Changing a nanobody's interface with a Streptomyces response regulator

The surface this binder covers is mostly helical, with small alanine and serine side chains set among arginines, histidines and a lysine, and with loops at its edges. It belongs to the target, a response regulator transcription factor from Streptomyces. The binder is a nanobody of 120 residues.

Target sequence: MRAGGSKTEQRDSLDGASPPGLKMLTEREREVLLLLADGPDNRTLARDLGIAERTVRAHLASINHKLGVQSRLQAGLLAVRHRMELSPE

Starting nanobody sequence: QVQLVESGGGLVQPGGSLRLSCAASGFTLRDALVSWVRQAPGEGFEWVSSIYEDVVLPDGDSAKGRFTTSRDDAKNTLYLQMSNLQPEDTGVYYCATYRQLPGGGGSSSWGQGTQVTVSS

In silico complex, binder last:
Amino acid sequence: MRAGGSKTEQRDSLDGASPPGLKMLTEREREVLLLLADGPDNRTLARDLGIAERTVRAHLASINHKLGVQSRLQAGLLAVRHRMELSPE
Amino acid sequence: QVQLVESGGGLVQPGGSLRLSCAASGFTLRDALVSWVRQAPGEGFEWVSSIYEDVVLPDGDSAKGRFTTSRDDAKNTLYLQMSNLQPEDTGVYYCATYRQLPGGGGSSSWGQGTQVTVSS
């Protein structure tokens, strides 16, 4: 078993395990995150979700904060990796 | 440098109300995502609400209509108005921000929290 090792665990959740923040997402944030897997721009997201672009930007900021990721690209990669966990039943 | 200072916590009886404040310095609240996050004893973090570009994103109990989040841009202060408080609302309430950095990525900063205790 490899020792965890790092004292700095506060912001990086790209180590392959499900980030704890996935269960902290609202239903709407999960919906947005799933759509990010397809690589849409904010205008496409806003249209598909029926909301204003500023609301899309708010959701993306919240998702990044909860997941501990630094960019929408990183959030999208998590969405692809954890698609089954995020999908509705 | 970024600082967030929460205040307004205290001891209240069930059914009571509190108004929490989060005074920010070193950045403009309007330009960042700012959130209320709470932690009950022995539990993980639970997001209460966020505000970004005048959009309030409710979470948990804010979505149930008991808590109202607002921002006063002139005072650079975030507020959480809590009503009908129950013992399960007991915990430390943090103000947290997520800011986009030059050169990409983001930065998260947290205050030290304010204790809210709801007990009969």

Residues are numbered sequentially along each chain, not by an antibody numbering scheme. All structures and effects on binding described here are computed predictions, not laboratory measurements. Each mutant is made from the running best, initially the starting nanobody, and is compared with it.

In the binder's CDR2, Y52 rests against target R57, A58 and A61. Is Y52V predicted to be tolerated without loss of affinity? No, predicted affinity drops sharply, and the change is discarded. The mutant has no reliable placement on the target. Valine, short and branched near the backbone, probably cannot reach the surface that tyrosine covers.

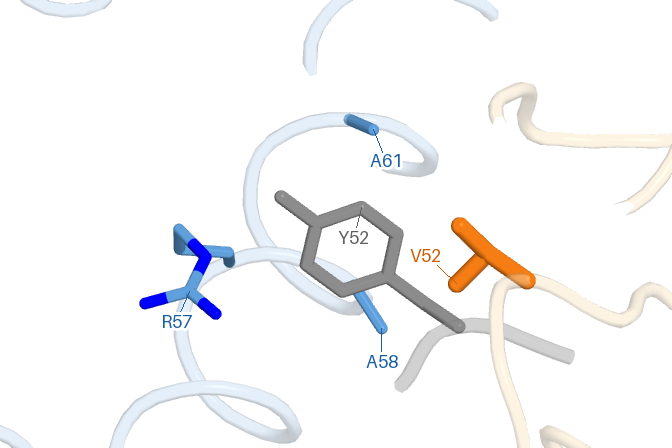
Binder change Y52V, with the old side chain in gray, the new one in orange, and target R57, A58 and A61 in blue. These views use one predicted model apiece and draw its polar contacts as dashes; some don't hold up in repeat predictions, and the text doesn't count them.

Binder S108, in CDR3, forms a hydrogen bond with target H65. Does S108T strengthen predicted binding? No, it stays about the same, and serine is retained. Threonine keeps a hydroxyl group but only grazes target H65, which suggests that this hydrogen bond contributes little.

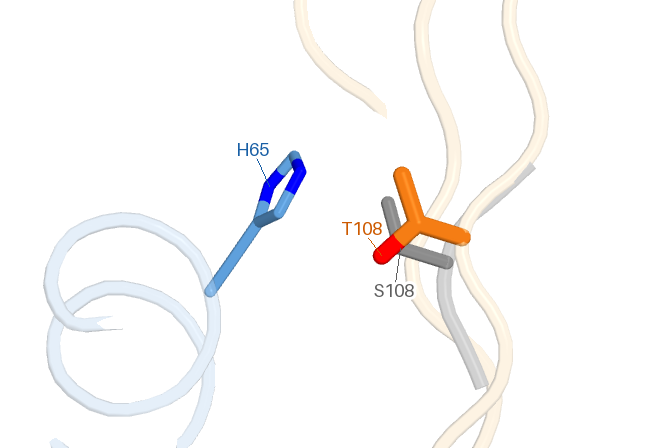
Binder change S108T beside target H65.

Binder S35, in CDR1, makes only slight contact with target H65, while binder V55, in CDR2, lies against target R54, T55 and A58. Which word fits the predicted binding of the mutant with S35Y and V55Q, stronger or weaker? Weaker, by a wide margin, so neither change is kept. No dependable pose emerges. Tyrosine may crowd the interface, or polar glutamine may replace valine's compact hydrophobic contact poorly, but the effects cannot be separated.

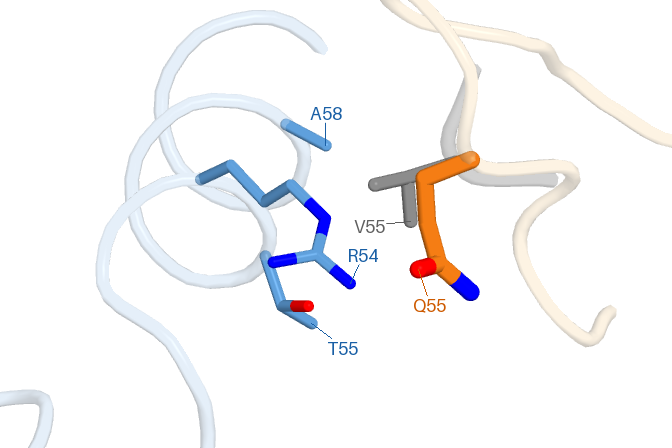
Binder change V55Q near target R54, T55 and A58, with the mutant laid onto the earlier design's pose.

In CDR2, binder E53 forms a salt bridge with target R57, and binder L57 sits against target A58 and H59. How does predicted affinity respond to E53Q together with L57H? It falls steeply, and the pair is dropped. The mutant cannot be positioned with confidence. Glutamine lacks the charge needed for a salt bridge, and histidine is more polar than leucine, so either change or both could be responsible.

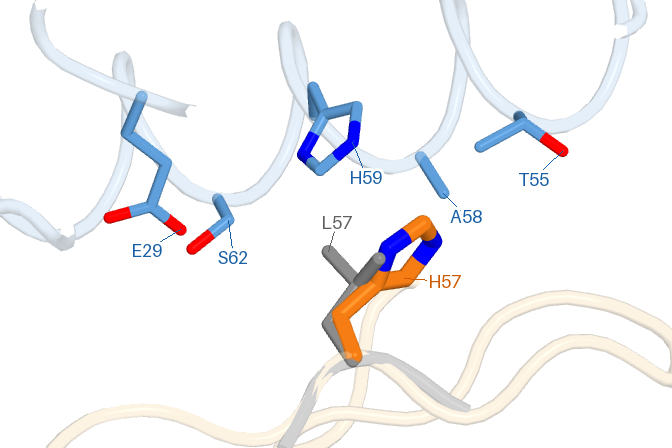
Binder change L57H near target E29, T55, A58, H59 and S62, with the mutant laid onto the earlier design's pose.

Binder Y98, in CDR3, lies against target N64 and H65 and forms a hydrogen bond to the backbone of target V69. Is Y98W predicted to strengthen or weaken binding? Neither; predicted binding is about the same, and tyrosine stays. Tryptophan loses the hydrogen bond but covers target A61 as well as N64 and H65. Its broader ring system plausibly makes up for the missing bond.

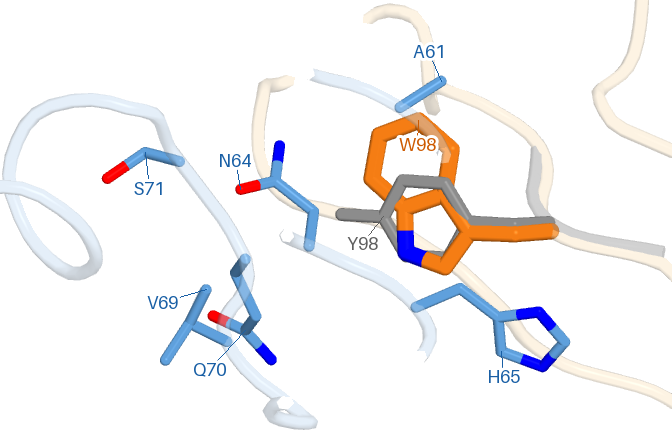
Binder change Y98W among target A61, N64, H65, V69, Q70 and S71.

Binder L57 presses its side chain against target A58 and H59. In predicted binding, is L57G an improvement or a regression over the running best? A large regression, so leucine remains. No convincing bound arrangement is found. Glycine removes the side chain and loosens the backbone, so leucine probably matters for its hydrophobic contact, for the shape of CDR2, or for both.

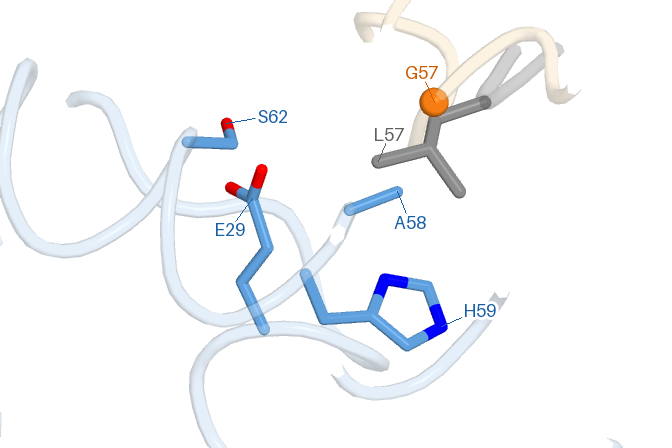
Binder change L57G near target E29, A58, H59 and S62.

Binder L33, in CDR1, contacts target A61, S62 and H65, and binder S108 has its hydrogen bond to that same histidine. Are L33S and S108D together tolerated without loss of predicted affinity? No, predicted affinity is lost, and both changes are set aside. The mutant's position on the target is uncertain. Serine may leave a gap where leucine sat, and aspartate's charge may be costly to bury, but neither change is tested alone.

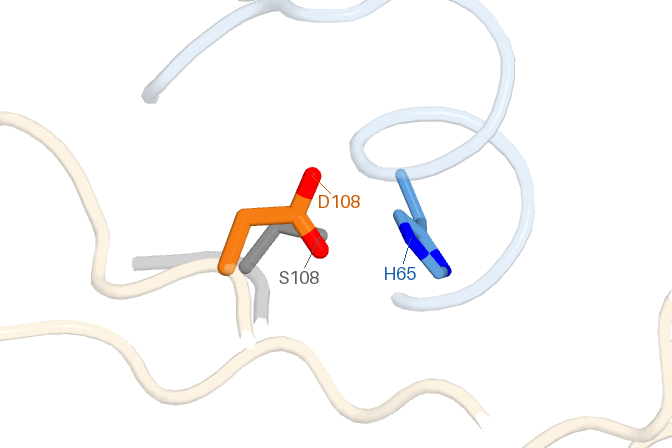
Binder change S108D beside target H65, with the mutant laid onto the earlier design's pose.

In CDR2, binder S50 just brushes target S62, and binder V55 rests on target R54, T55 and A58. Do S50R and V55I together strengthen modelled binding? No, it becomes much weaker, and the running best stands. There is no trustworthy pose to inspect. A long, positive arginine may fit badly against a surface already rich in basic residues, although isoleucine's extra bulk could also contribute.

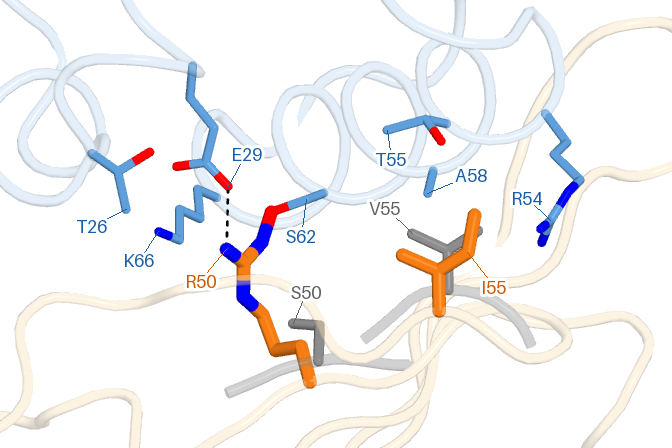
Binder changes S50R and V55I, with target T26, E29, R54, T55, A58, S62 and K66.

Binder Y52 covers target R57, A58 and A61, while binder A96, in CDR3, hardly reaches target H65. Is stronger or weaker the word for predicted binding with Y52M and A96T? Stronger, and this mutant becomes the running best. Binder M52 lies against target A58 and A61, and binder T96 both rests against target H65 and forms a hydrogen bond with it. Elsewhere, binder Y98 gains contact with target A61, and binder S108 loses its hydrogen bond to target H65. Flexible methionine may preserve a hydrophobic reach that valine lacks, while threonine gives the histidine a new polar partner. The gain belongs to the pair, since neither change is isolated.

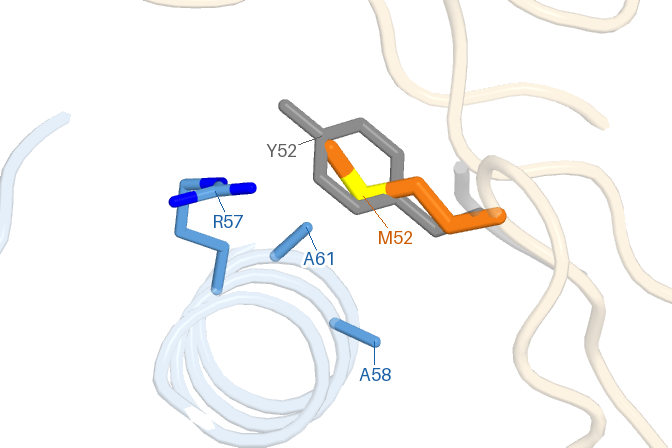
Binder change Y52M beside target R57, A58 and A61.

Binder Y98 now contacts target A61, N64 and H65, with a hydrogen bond to the backbone of target Q70. What happens to predicted affinity with Y98V? It falls, and tyrosine is kept. Valine touches only target H65 and makes no hydrogen bond. It appears too small to span the helix and the adjoining loop.

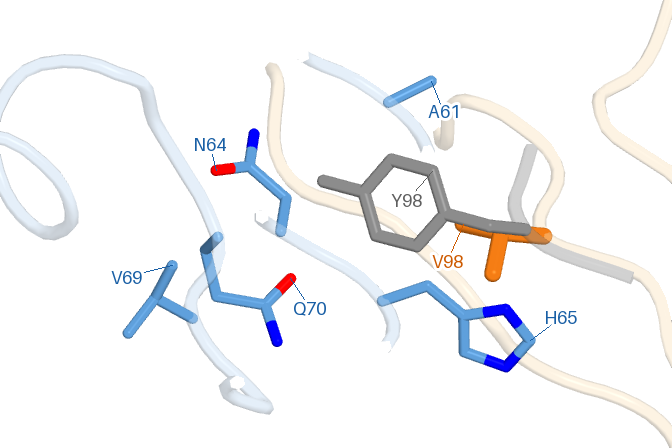
Binder change Y98V among target A61, N64, H65, V69 and Q70.

Binder T28, in CDR1, has no consistent contact with the target. Is T28A expected to strengthen or weaken binding? Neither; predicted binding is about level, and the change is not carried forward. Alanine also makes no lasting contact, which probably explains the indifference. Binder M52 picks up contact with target R57, without evident benefit.

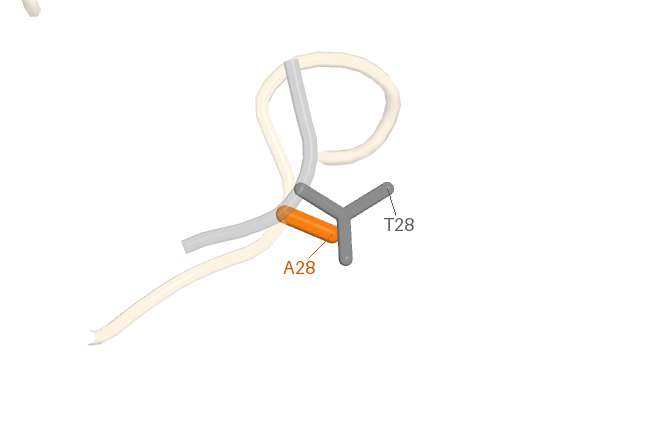
Binder change T28A, with no target residue close enough to be drawn.

In the running best, binder S108 only skims target H65. Is S108Y an improvement or a regression in computed binding? A severe regression, and it is rejected. Yet the tyrosine forms hydrogen bonds to the backbone of target N64 and V69 and lies against target H65 and G68, while binder M52 gains contact with target R57. These contacts do not explain the loss, and they show that a busier interface need not be a better one.

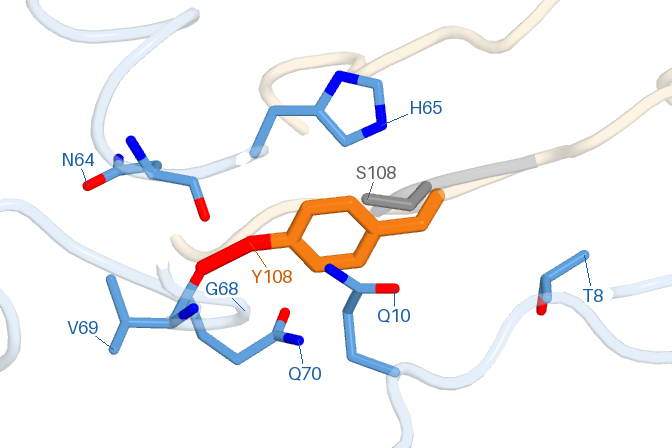
Binder change S108Y near target N64, H65, G68, V69 and Q70, with the old binder laid onto the new pose.

The ring of binder Y98 spans target A61, N64 and H65, and the residue forms a hydrogen bond to the backbone of target Q70. Is Y98K tolerated with predicted affinity intact? No, predicted affinity declines, so tyrosine stays. Lysine contacts target H65 and forms a hydrogen bond to the backbone of target V69, but gives up target A61 and N64. Alongside the tryptophan result, this suggests that broad aromatic contact matters more here than a hydrogen bond.

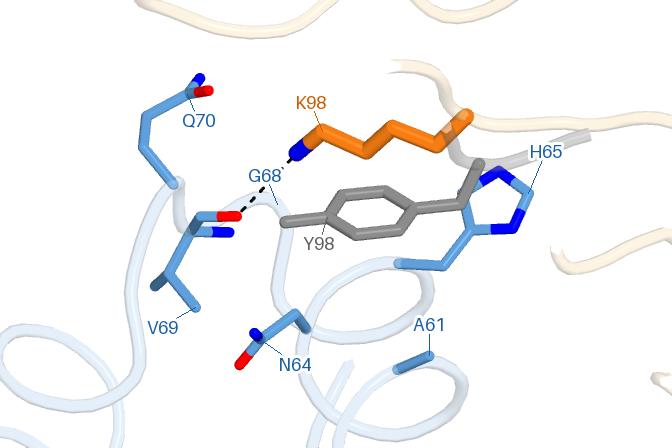
Binder change Y98K among target A61, N64, H65, G68, V69 and Q70.

Binder E53 pairs its charge with target R57, while binder Y98 engages target A61, N64, H65 and the backbone of Q70. Do E53S and Y98W together strengthen predicted binding? No, it weakens, and neither is adopted. Binder S53 has no stable target contact, while binder W98 still covers target A61, N64 and H65 without the hydrogen bond. The lost salt bridge is the likelier cause, because Y98W alone is about neutral, though that comparison comes from the starting design.

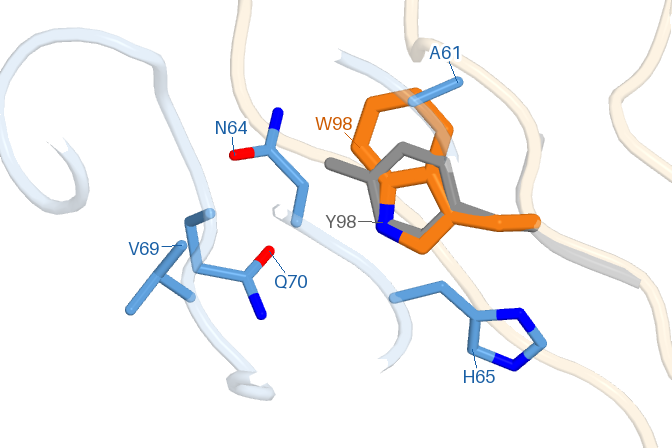
Binder change Y98W near target A61, N64, H65, V69 and Q70.

Binder L33 now sits against target A61 and S62. Which describes predicted binding after L33W, stronger or weaker? Far weaker, and leucine is retained. The mutant finds no well-defined pose. Leucine faces small residues on the target helix, where there is probably too little room for tryptophan's rigid double ring.

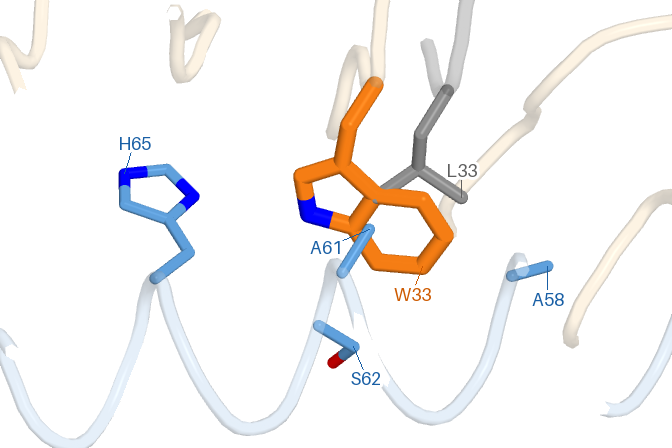
Binder change L33W beside target A58, A61, S62 and H65.

Binder P58, in CDR2, makes only glancing contact with target T26. How does P58Y affect predicted affinity? It rises, and P58Y joins Y52M and A96T in the running best. The tyrosine has no persistent contact with the target, so contacts do not account for the gain. Replacing proline might let the backbone between binder L57 and D59 settle more favorably, but that is conjecture.

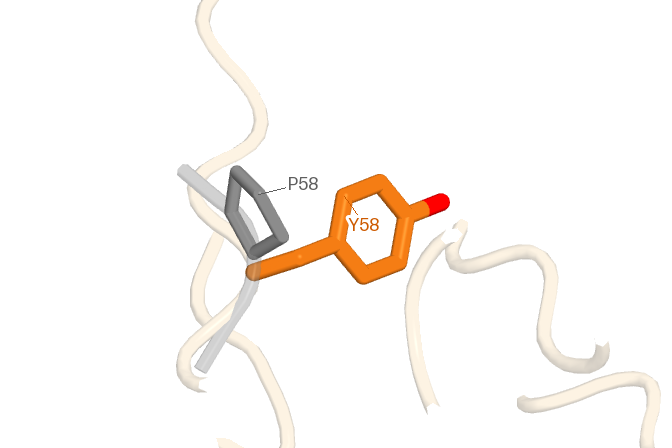
Binder change P58Y, with no target residue near enough to be drawn.

Binder G106, in CDR3, lightly brushes target Q70. Is G106A predicted to strengthen or weaken binding? It is predicted to strengthen it, and the change is added to the running best. Binder A106 forms a hydrogen bond to target Q70 through its own backbone. Alanine is less flexible than glycine, so it may hold the loop in a shape suited to that bond.

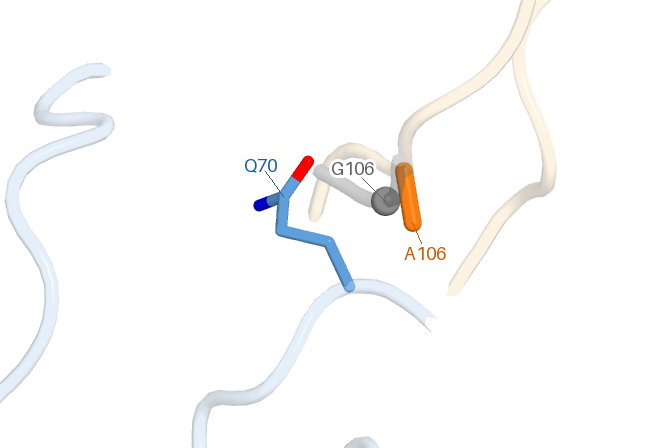
Binder change G106A beside target Q70.

Binder T97, also in CDR3, scarcely meets target H65. For predicted binding, is T97H an improvement or a regression? Neither; it performs on par and is not kept. The new histidine is just as marginal a contact for target H65. Binder Q100 gains a hydrogen bond to the backbone of target Q70 and binder S108 regains its bond to target H65, while binder A106 loses its bond to target Q70. These shifts may roughly cancel.

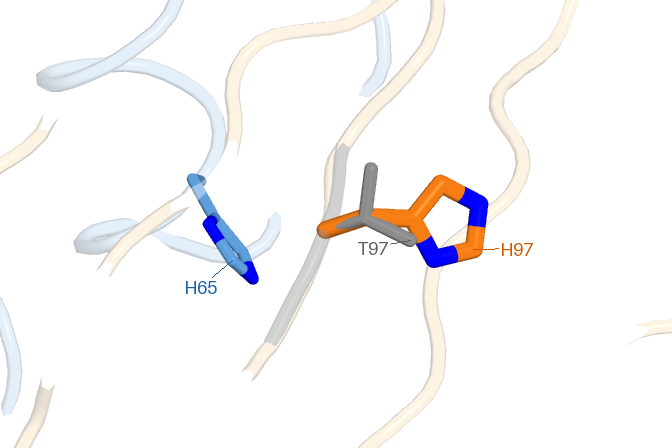
Binder change T97H beside target H65.

Binder D59, in CDR2, rests against target T26 and forms a salt bridge with target K66, close to the like charge of target E29. Binder Y98 covers target A61, N64 and H65, its hydrogen bond now going to the backbone of target V69. Are D59Y and Y98N together tolerated without loss of predicted affinity? No, the predicted loss is large, and the running best is unchanged. No reliable complex is obtained. Removing both a salt bridge and an aromatic contact probably outweighs any relief of charge repulsion, though each change's share is unknown.

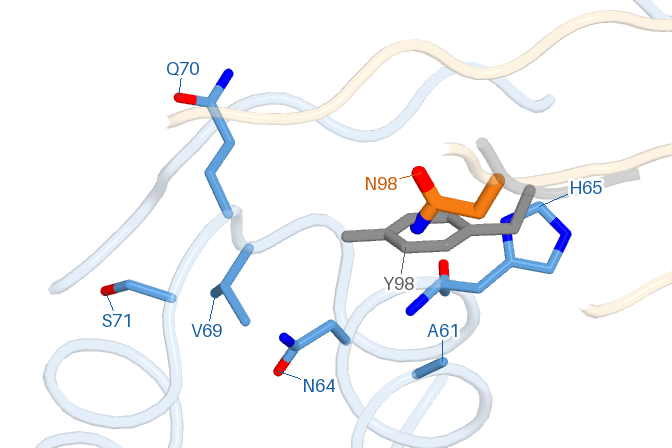
Binder change Y98N among target A61, N64, H65, V69, Q70 and S71.

The best design overall carries Y52M, P58Y, A96T and G106A. It is predicted to bind far better than the starting nanobody, and its interface is modelled with confidence.

Final nanobody sequence: QVQLVESGGGLVQPGGSLRLSCAASGFTLRDALVSWVRQAPGEGFEWVSSIMEDVVLYDGDSAKGRFTTSRDDAKNTLYLQMSNLQPEDTGVYYCTTYRQLPGGGASSSWGQGTQVTVSS

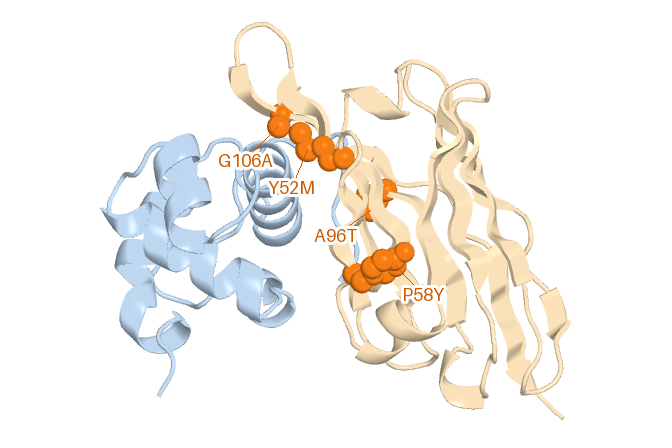
The whole final complex, with the target in pale blue, the binder in pale orange, and the side chains that differ from the start as orange spheres.

Against this target, the predictions favor hydrophobic side chains of suitable size along the helix bearing target A58, A61 and S62. Binder L33, M52, V55 and L57 supply them, while the untested framework residue W47 lies against target M24, H65 and K66. The favored design also keeps acidic side chains at binder positions 53 and 59, opposite target R57 and K66. The evidence for these charges, and for binder V55, comes only from paired changes.

Around target H65 and the loop that follows it, the predictions favor a large aromatic residue at binder position 98 and alanine over glycine at 106. They also favor threonine at binder position 96 together with methionine at 52, and tyrosine over proline at 58 for reasons the contacts leave open. On the binder, they argue against shrinking 52 to valine or 57 to glycine, losing the aromatic ring at 98, giving up the salt bridges, or placing a bulky ring at 33 or 108.